Scientist: The target is a PX domain-containing protein from Symbiodiniaceae.

Target sequence: MVVKIELTDHQEVDGVVWYDVQVTNESGRTWTLQRRYNDFLSLDEELRKAESLEVPSLPGKQSLNPLKMLDKDGFLTRRKEGLRAYLHSLAAQIQTTQQDPVLEKFLQVDLSSKPSGDMEPGPSTSVEFTTR

Starting binder: GPTVAEIAKAFEKYAEKQLTKDDEFYNDFEEFGKDYLKIMTTVKSEEEKAKLLLKKLKKLKKKIKKKKAKQ

Folding the sequences together gives this model.
């Protein structure tokens, strides 16, 4: 399966915007996580230091004159589209979600992990996600 | 003192600085935008517009500084 990293929605909690990131790994398992904009800034910085991937551009600057601030939905939509493109570009460069340590940490891969050598001792009832 | 245009540019630089590091506080910047629109459409004197806008910009910066100090 092709690794997919999608930015599906956003939510505001206590004045902070959180973006919903949905990951589908090479086995078809899917999980979701939340990231705020400064998490993407940290990811970008770490990826550029590691030089293991071709790091795309983060969303460009937007006009932030006083009247433009009244269009919050427009600002967030444009930022989401830029972050979505950023994530799509990174996903296209990997064949597994564990390939790049920096990206693996950002994607919270441990939320999807299940020992592959353990034949089904029954469905895990712990906090594991199962793709359907 | 600074002109309306200079205050708007100072706001834009401040918003850029804050919103590219932290997407928190957007609502505070939006509130300034509402004040800006009201002042620009209801106040006749350019000097008075500038005085009011500068006061609002200073209040915005103080509010954000206070919120960051609580983090």
């Amino acid at each position: 399966m092709v690794v997919k990293i999608e930015l599906t929605d956003h939510q505001e909690v206590d004045g902070v915007v959180w973006y919903d990131v949905q990951v589908t790994n090479e086995s078809g398992r899917t999980w979701t996580l939340q990231r705020r904009y400064n998490d993407f800034l940290s990811l970008d910085e770490e990826l550029r230091k590691a030089e293991s991937l071709e790091v795309p551009s983060l969303p460009g600057k937007q006009s932030l004159n006083p009247l433009k601030m009244l269009d919050k939905d427009g600002f967030l939509t444009r930022r989401k589209e830029g972050l979505r493109a950023y994530l799509h570009s990174l996903a296209a460069q990997i064949q597994t979600t564990q390939q790049d340590p920096v990206l693996e940490k950002f994607l919270q891969v441990d939320l999807s992990s299940k020992p592959s050598g353990d034949m089904e001792p029954g469905p895990s009832t712990s906090v594991e996600f199962t793709t359907r | 003192g600074p002109t309306v245009a200079e205050i708007a540019k100072a706001f834009e630089k401040y918003a850029e600085k804050q919103l590219t590091k932290d997407d928190e506080f957007y609502n505070d910047f939006e509130e300034f935008g509402k004040d800006y629109l009201k002042i620009m459409t209801t106040v006749k004197s350019e000097e008075e517009k500038a005085k009011l806008l500068l006061k609002k910009l200073k209040k915005l910066k103080k509010k954000i500084k206070k919120k960051k100090a609580k983090q």

All structures and binding effects here are computed, not measured.

The first design changes the binder with F11L and Y26F. F11 rests against target N65, P66 and M69; Y26 touches target M69, K72 and F75 and hydrogen-bonds to M69's backbone. Should this pair be avoided?

Colleague: Yes, predicted binding drops sharply, and no reliable pose emerges. Leucine's smaller surface or the missing tyrosine hydroxyl could be responsible.

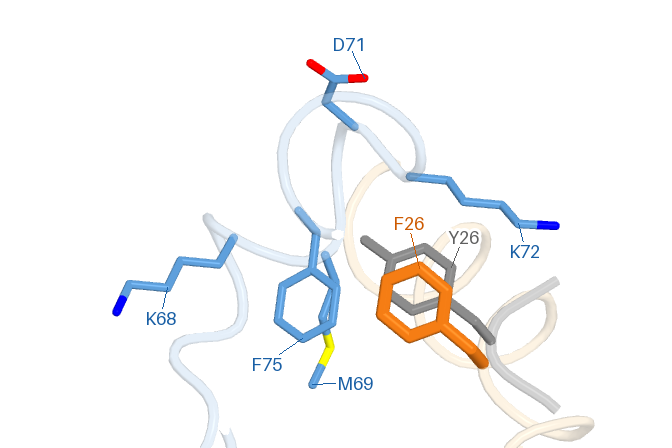
Y26F near target M69, K72 and F75, with the old side chain gray, the new one orange and target residues blue. The close-ups each come from a single predicted structure, whose polar contacts are dashed; only those that persist from model to model count as bonds in the text.

Scientist: Binder D23, in a loop, touches target V17. Will the target be bound less tightly after D23E and Y26Q?

Colleague: Yes, far less tightly in the prediction, with the binder's placement uncertain. Glutamine can hydrogen-bond but probably cannot replace the ring's packing, though D23E may also hurt.

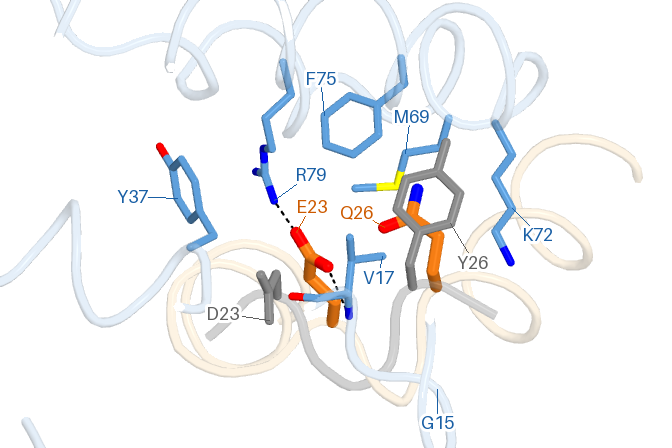
D23E and Y26Q with target V17, M69, K72 and F75.

Scientist: Binder E24 touches target V16 and forms a salt bridge with target R36. Does E24Q with Y26Q make the binder less effective?

Colleague: Yes, it is predicted to be far less effective, with no convincing complex. Losing Y26 is the common thread so far, although never tested alone.

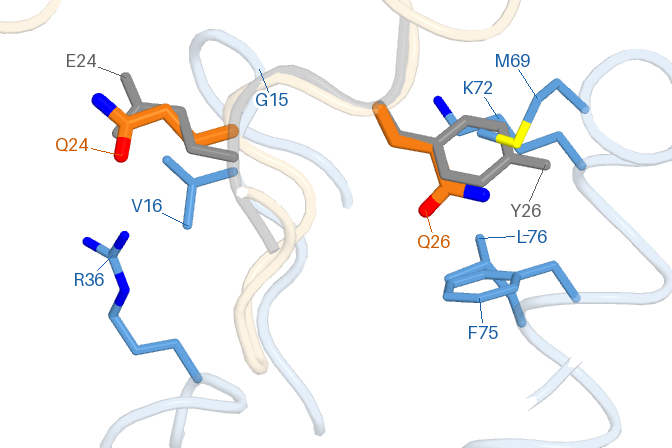
Y26Q and E24Q, overlaid on the earlier pose, with target V16, R36, M69 and F75.

Scientist: Binder L37 touches target L67. Should L37I with F11I be avoided?

Colleague: Yes, modelled binding falls steeply and the pose is unresolved. Isoleucine branches near the backbone, which may suit these helices poorly, and it lacks F11's flat ring.

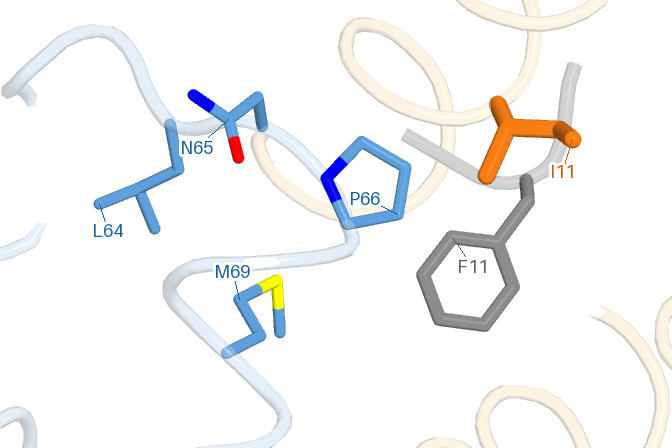
F11I beside target N65, P66 and M69.

Scientist: Binder E16 forms a salt bridge with target K61, and binder N27 hydrogen-bonds to target E12 and K72. Will binding be looser after E16K and N27L?

Colleague: Yes, much looser by prediction, without a dependable pose. Lysine may repel target K61, and leucine's side chain cannot make those hydrogen bonds.

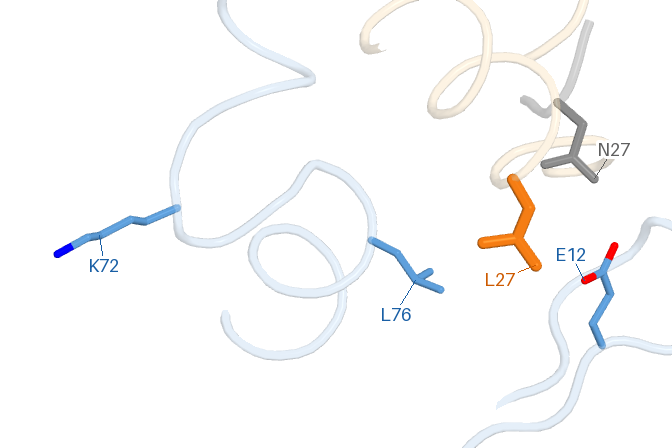
N27L with target E12, K72 and L76.

Scientist: Binder E30 lies against target L70. Does E30L, together with E24Q, render the binder less effective?

Colleague: No, it is predicted to be more effective, and becomes the running best. L30 keeps the L70 contact, plausibly a better hydrophobic match. Binder positions 22 and 24 lose their salt bridges to target R36, while binder D23 gains contact with it. Neither mutation can take sole credit.

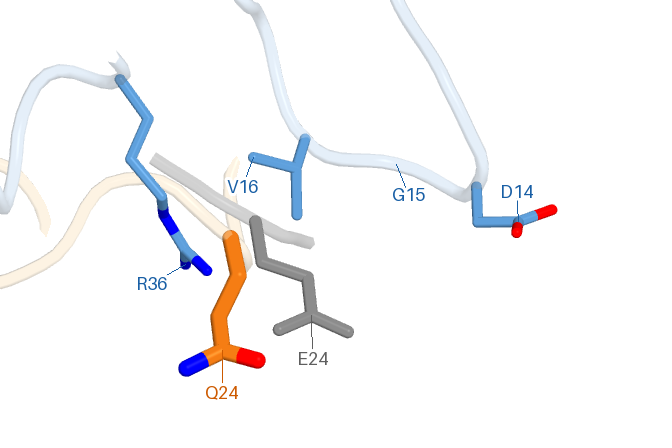
E24Q near target G15, V16 and R36.

Scientist: In that design, binder F29 touches target M69, and binder G33 only grazes target P66 and L70. Should F29M with G33S be avoided?

Colleague: No, the pair boosts predicted binding and is carried into the running best. M29 still touches target M69. S33 hydrogen-bonds to target P66's backbone and nestles against P66, M69 and L70. It probably fills a small gap, though M29 may contribute too.

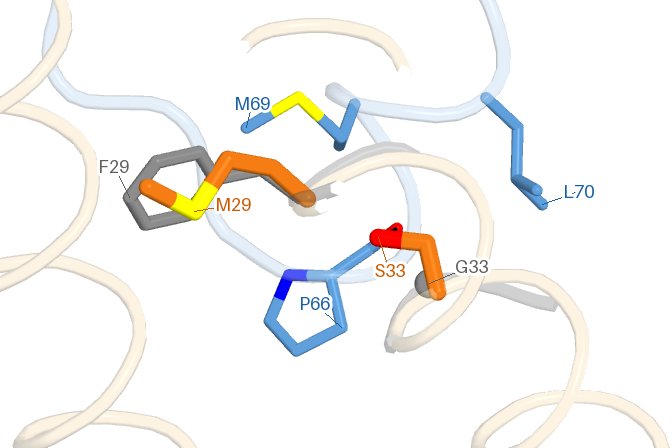
G33S and F29M with target P66, M69 and L70.

Scientist: Binder D23 now forms a salt bridge with target R36 and hydrogen-bonds to the target backbone at Y37 and N38; binder K17 has no lasting contact. Will binding be less tight after K17E and D23E?

Colleague: Yes, less tight in the model. E17 stays uninvolved, while E23 switches to a hydrogen bond with target Y19 and a salt bridge with target R79. Binder T20 and D22 lose their hydrogen bonds to Y37 and N38, so the extra length seems to disrupt a network.

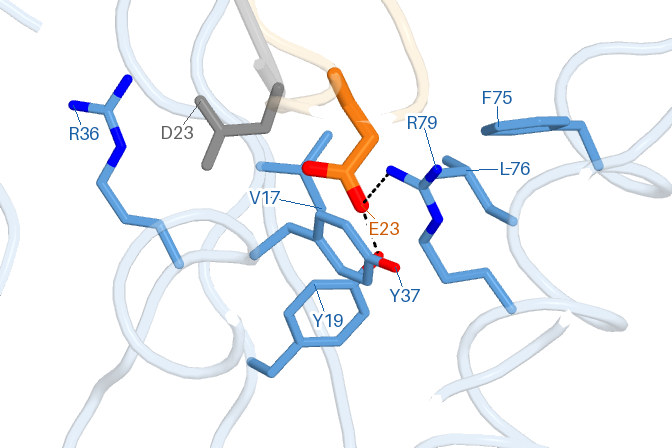
D23E among target Y19, R36, Y37 and R79.

Scientist: Binder T20 hydrogen-bonds through its backbone to target Y37, and binder S33 sits against target P66. Do T20D and S33F make the binder less effective?

Colleague: Yes, predicted binding is far weaker, with no trustworthy pose. Phenylalanine is probably too bulky for serine's space, though T20D may share the blame.

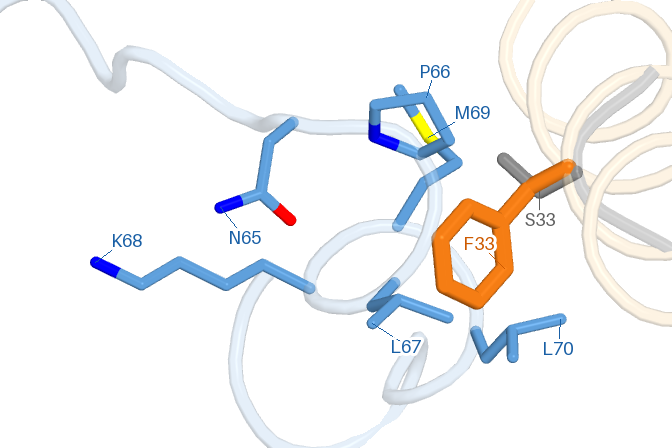
S33F, overlaid on the earlier pose, with target P66, M69 and L70.

Scientist: Binder K49 has no regular partner on the target. Should K49R with D23E be avoided?

Colleague: Yes, computed binding drops greatly. R49 makes no lasting contact, and E23 again abandons target Y37 and N38 for Y19 and R79. The contacts don't explain why this loss exceeds the one with K17E.

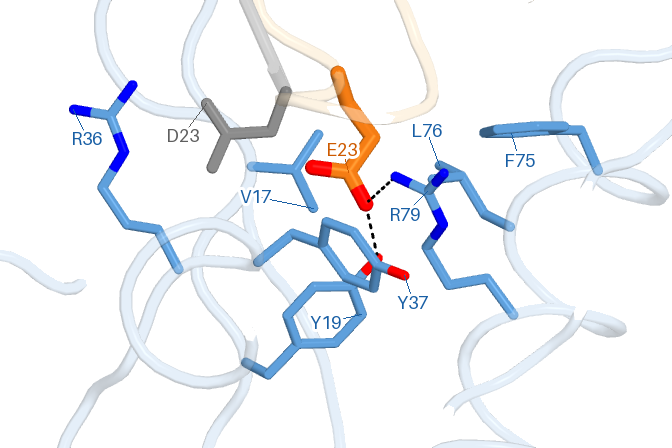
D23E with target V17, Y19, R36 and R79.

Scientist: Binder E12 lies along target S63, L64 and N65, while binder L37 now just brushes target L67 and L70. Will the target be held less tightly after E12G and L37A?

Colleague: No, about equally tightly by prediction, so the running best stands. G12 scarcely reaches the target and A37 loses touch, suggesting both original side chains are dispensable.

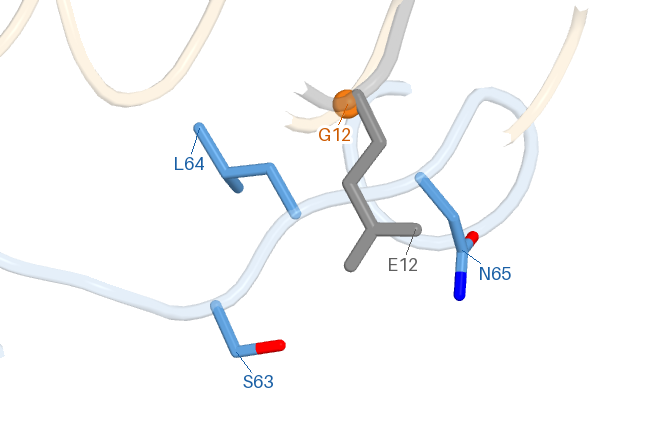
E12G beside target S63, L64 and N65.

Scientist: Binder L30 and S33 both touch target L70. Do L30R and S33Q leave the binder less effective?

Colleague: Yes, far less effective in the model, which finds no clear pose. Arginine brings charge to a hydrophobic contact, and glutamine may overcrowd position 33.

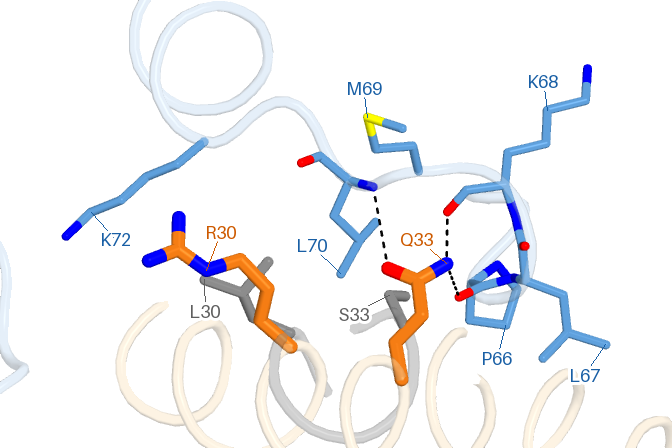
S33Q and L30R near target P66, M69 and L70.

Scientist: Binder F11 and S33 both contact target P66 and M69. Should F11V with S33A be avoided?

Colleague: Yes, expected binding falls heavily, and the placement is unreliable. Valine lacks the ring and alanine the hydroxyl; either loss could matter.

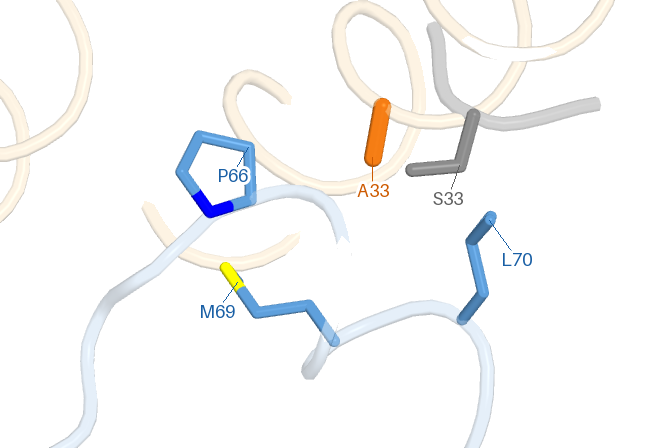
S33A with target P66, M69 and L70.

Scientist: Binder T20 bonds to target Y37, while binder K70 has no stable contact. Will binding loosen after T20S and K70S?

Colleague: No, it is predicted to stay about the same, and the running best is kept. S70 remains uninvolved. S20 touches target K61 and retains the Y37 hydrogen bond, presumably because that bond uses the binder's backbone.

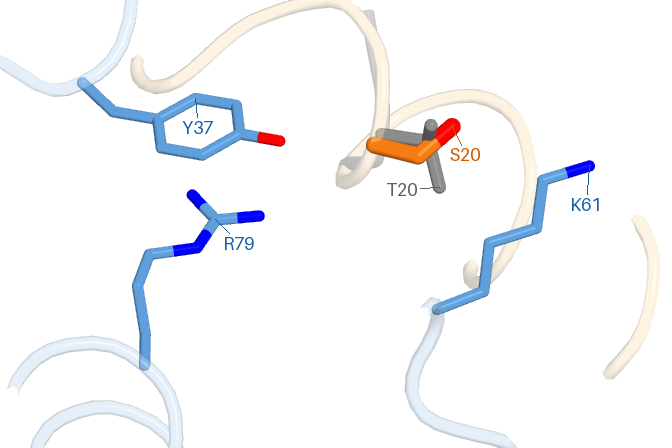
T20S near target Y37, K61 and R79.

Scientist: Binder M29 touches target M69, and binder Y36 covers target P66 and L67. Do M29W and Y36T render the binder less effective?

Colleague: Yes, much less effective by prediction, with no settled pose. Tryptophan may be too large where phenylalanine and methionine fit, and threonine may be too short to replace tyrosine.

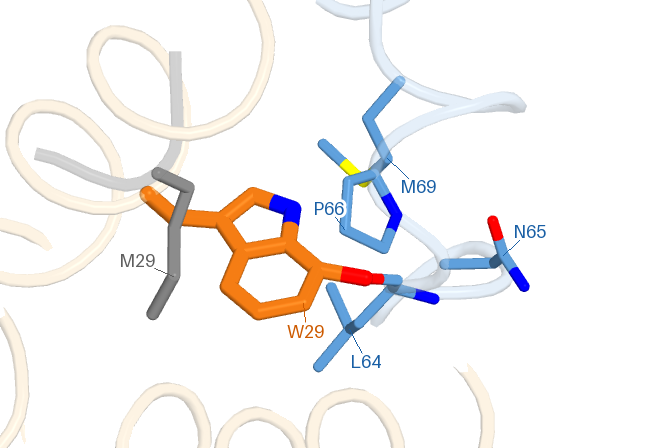
M29W with target L64, N65, P66 and M69.

Scientist: Binder A8 touches target P66, and binder E16 rests against target K61. Should A8G with E16K be avoided?

Colleague: Yes, predicted binding drops. G8 hardly reaches P66, and K16 leaves K61 to skim target Q62 and L64. Lost packing, a more flexible helix and charge repulsion are all plausible causes.

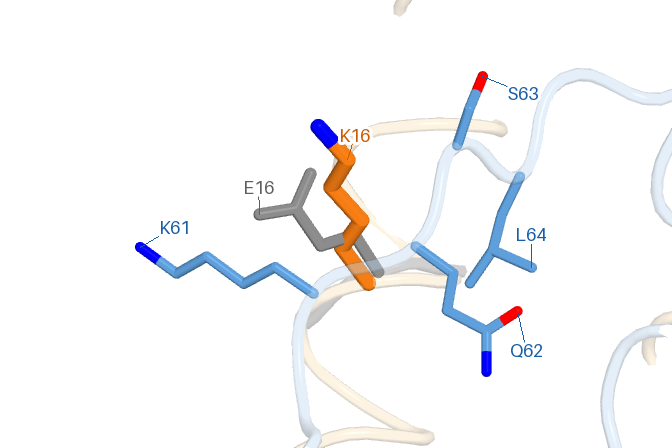
E16K near target K61, Q62 and L64.

Scientist: Which design is best overall?

Colleague: The one carrying E24Q, F29M, E30L and G33S, predicted to bind far better than the start, with a confidently modelled interface.

Final sequence: GPTVAEIAKAFEKYAEKQLTKDDQFYNDMLEFSKDYLKIMTTVKSEEEKAKLLLKKLKKLKKKIKKKKAKQ

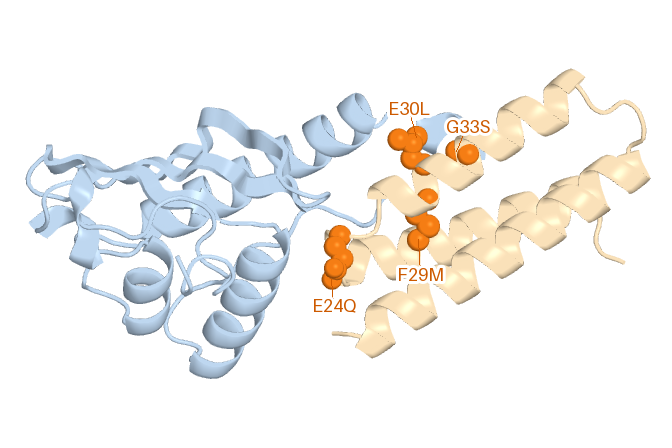
The final complex, with the target pale blue, the binder pale orange and side chains that differ from the start as orange spheres.

Scientist: What does this target want from a binder?

Colleague: The predictions favor close, mostly hydrophobic packing around target P66, M69 and L70. On the binder, that means aromatic F11, Y26 and Y36, methionine at 29, leucine at 30 and a small serine at 33, with the Y26 and S33 hydroxyls bonding to the target backbone. They also favor a short aspartate at 23 for target R36, Y37 and N38, a polar N27 for target E12 and K72, and glutamate over lysine at 16, beside target K61. Binder positions 12 and 37 appear to tolerate smaller residues, and 20 accepts serine.

Because mutations come in pairs, each preference is an inference. The predictions argue most consistently against replacing binder F11 or Y26, lengthening D23, enlarging S33 or putting a positive charge at 16.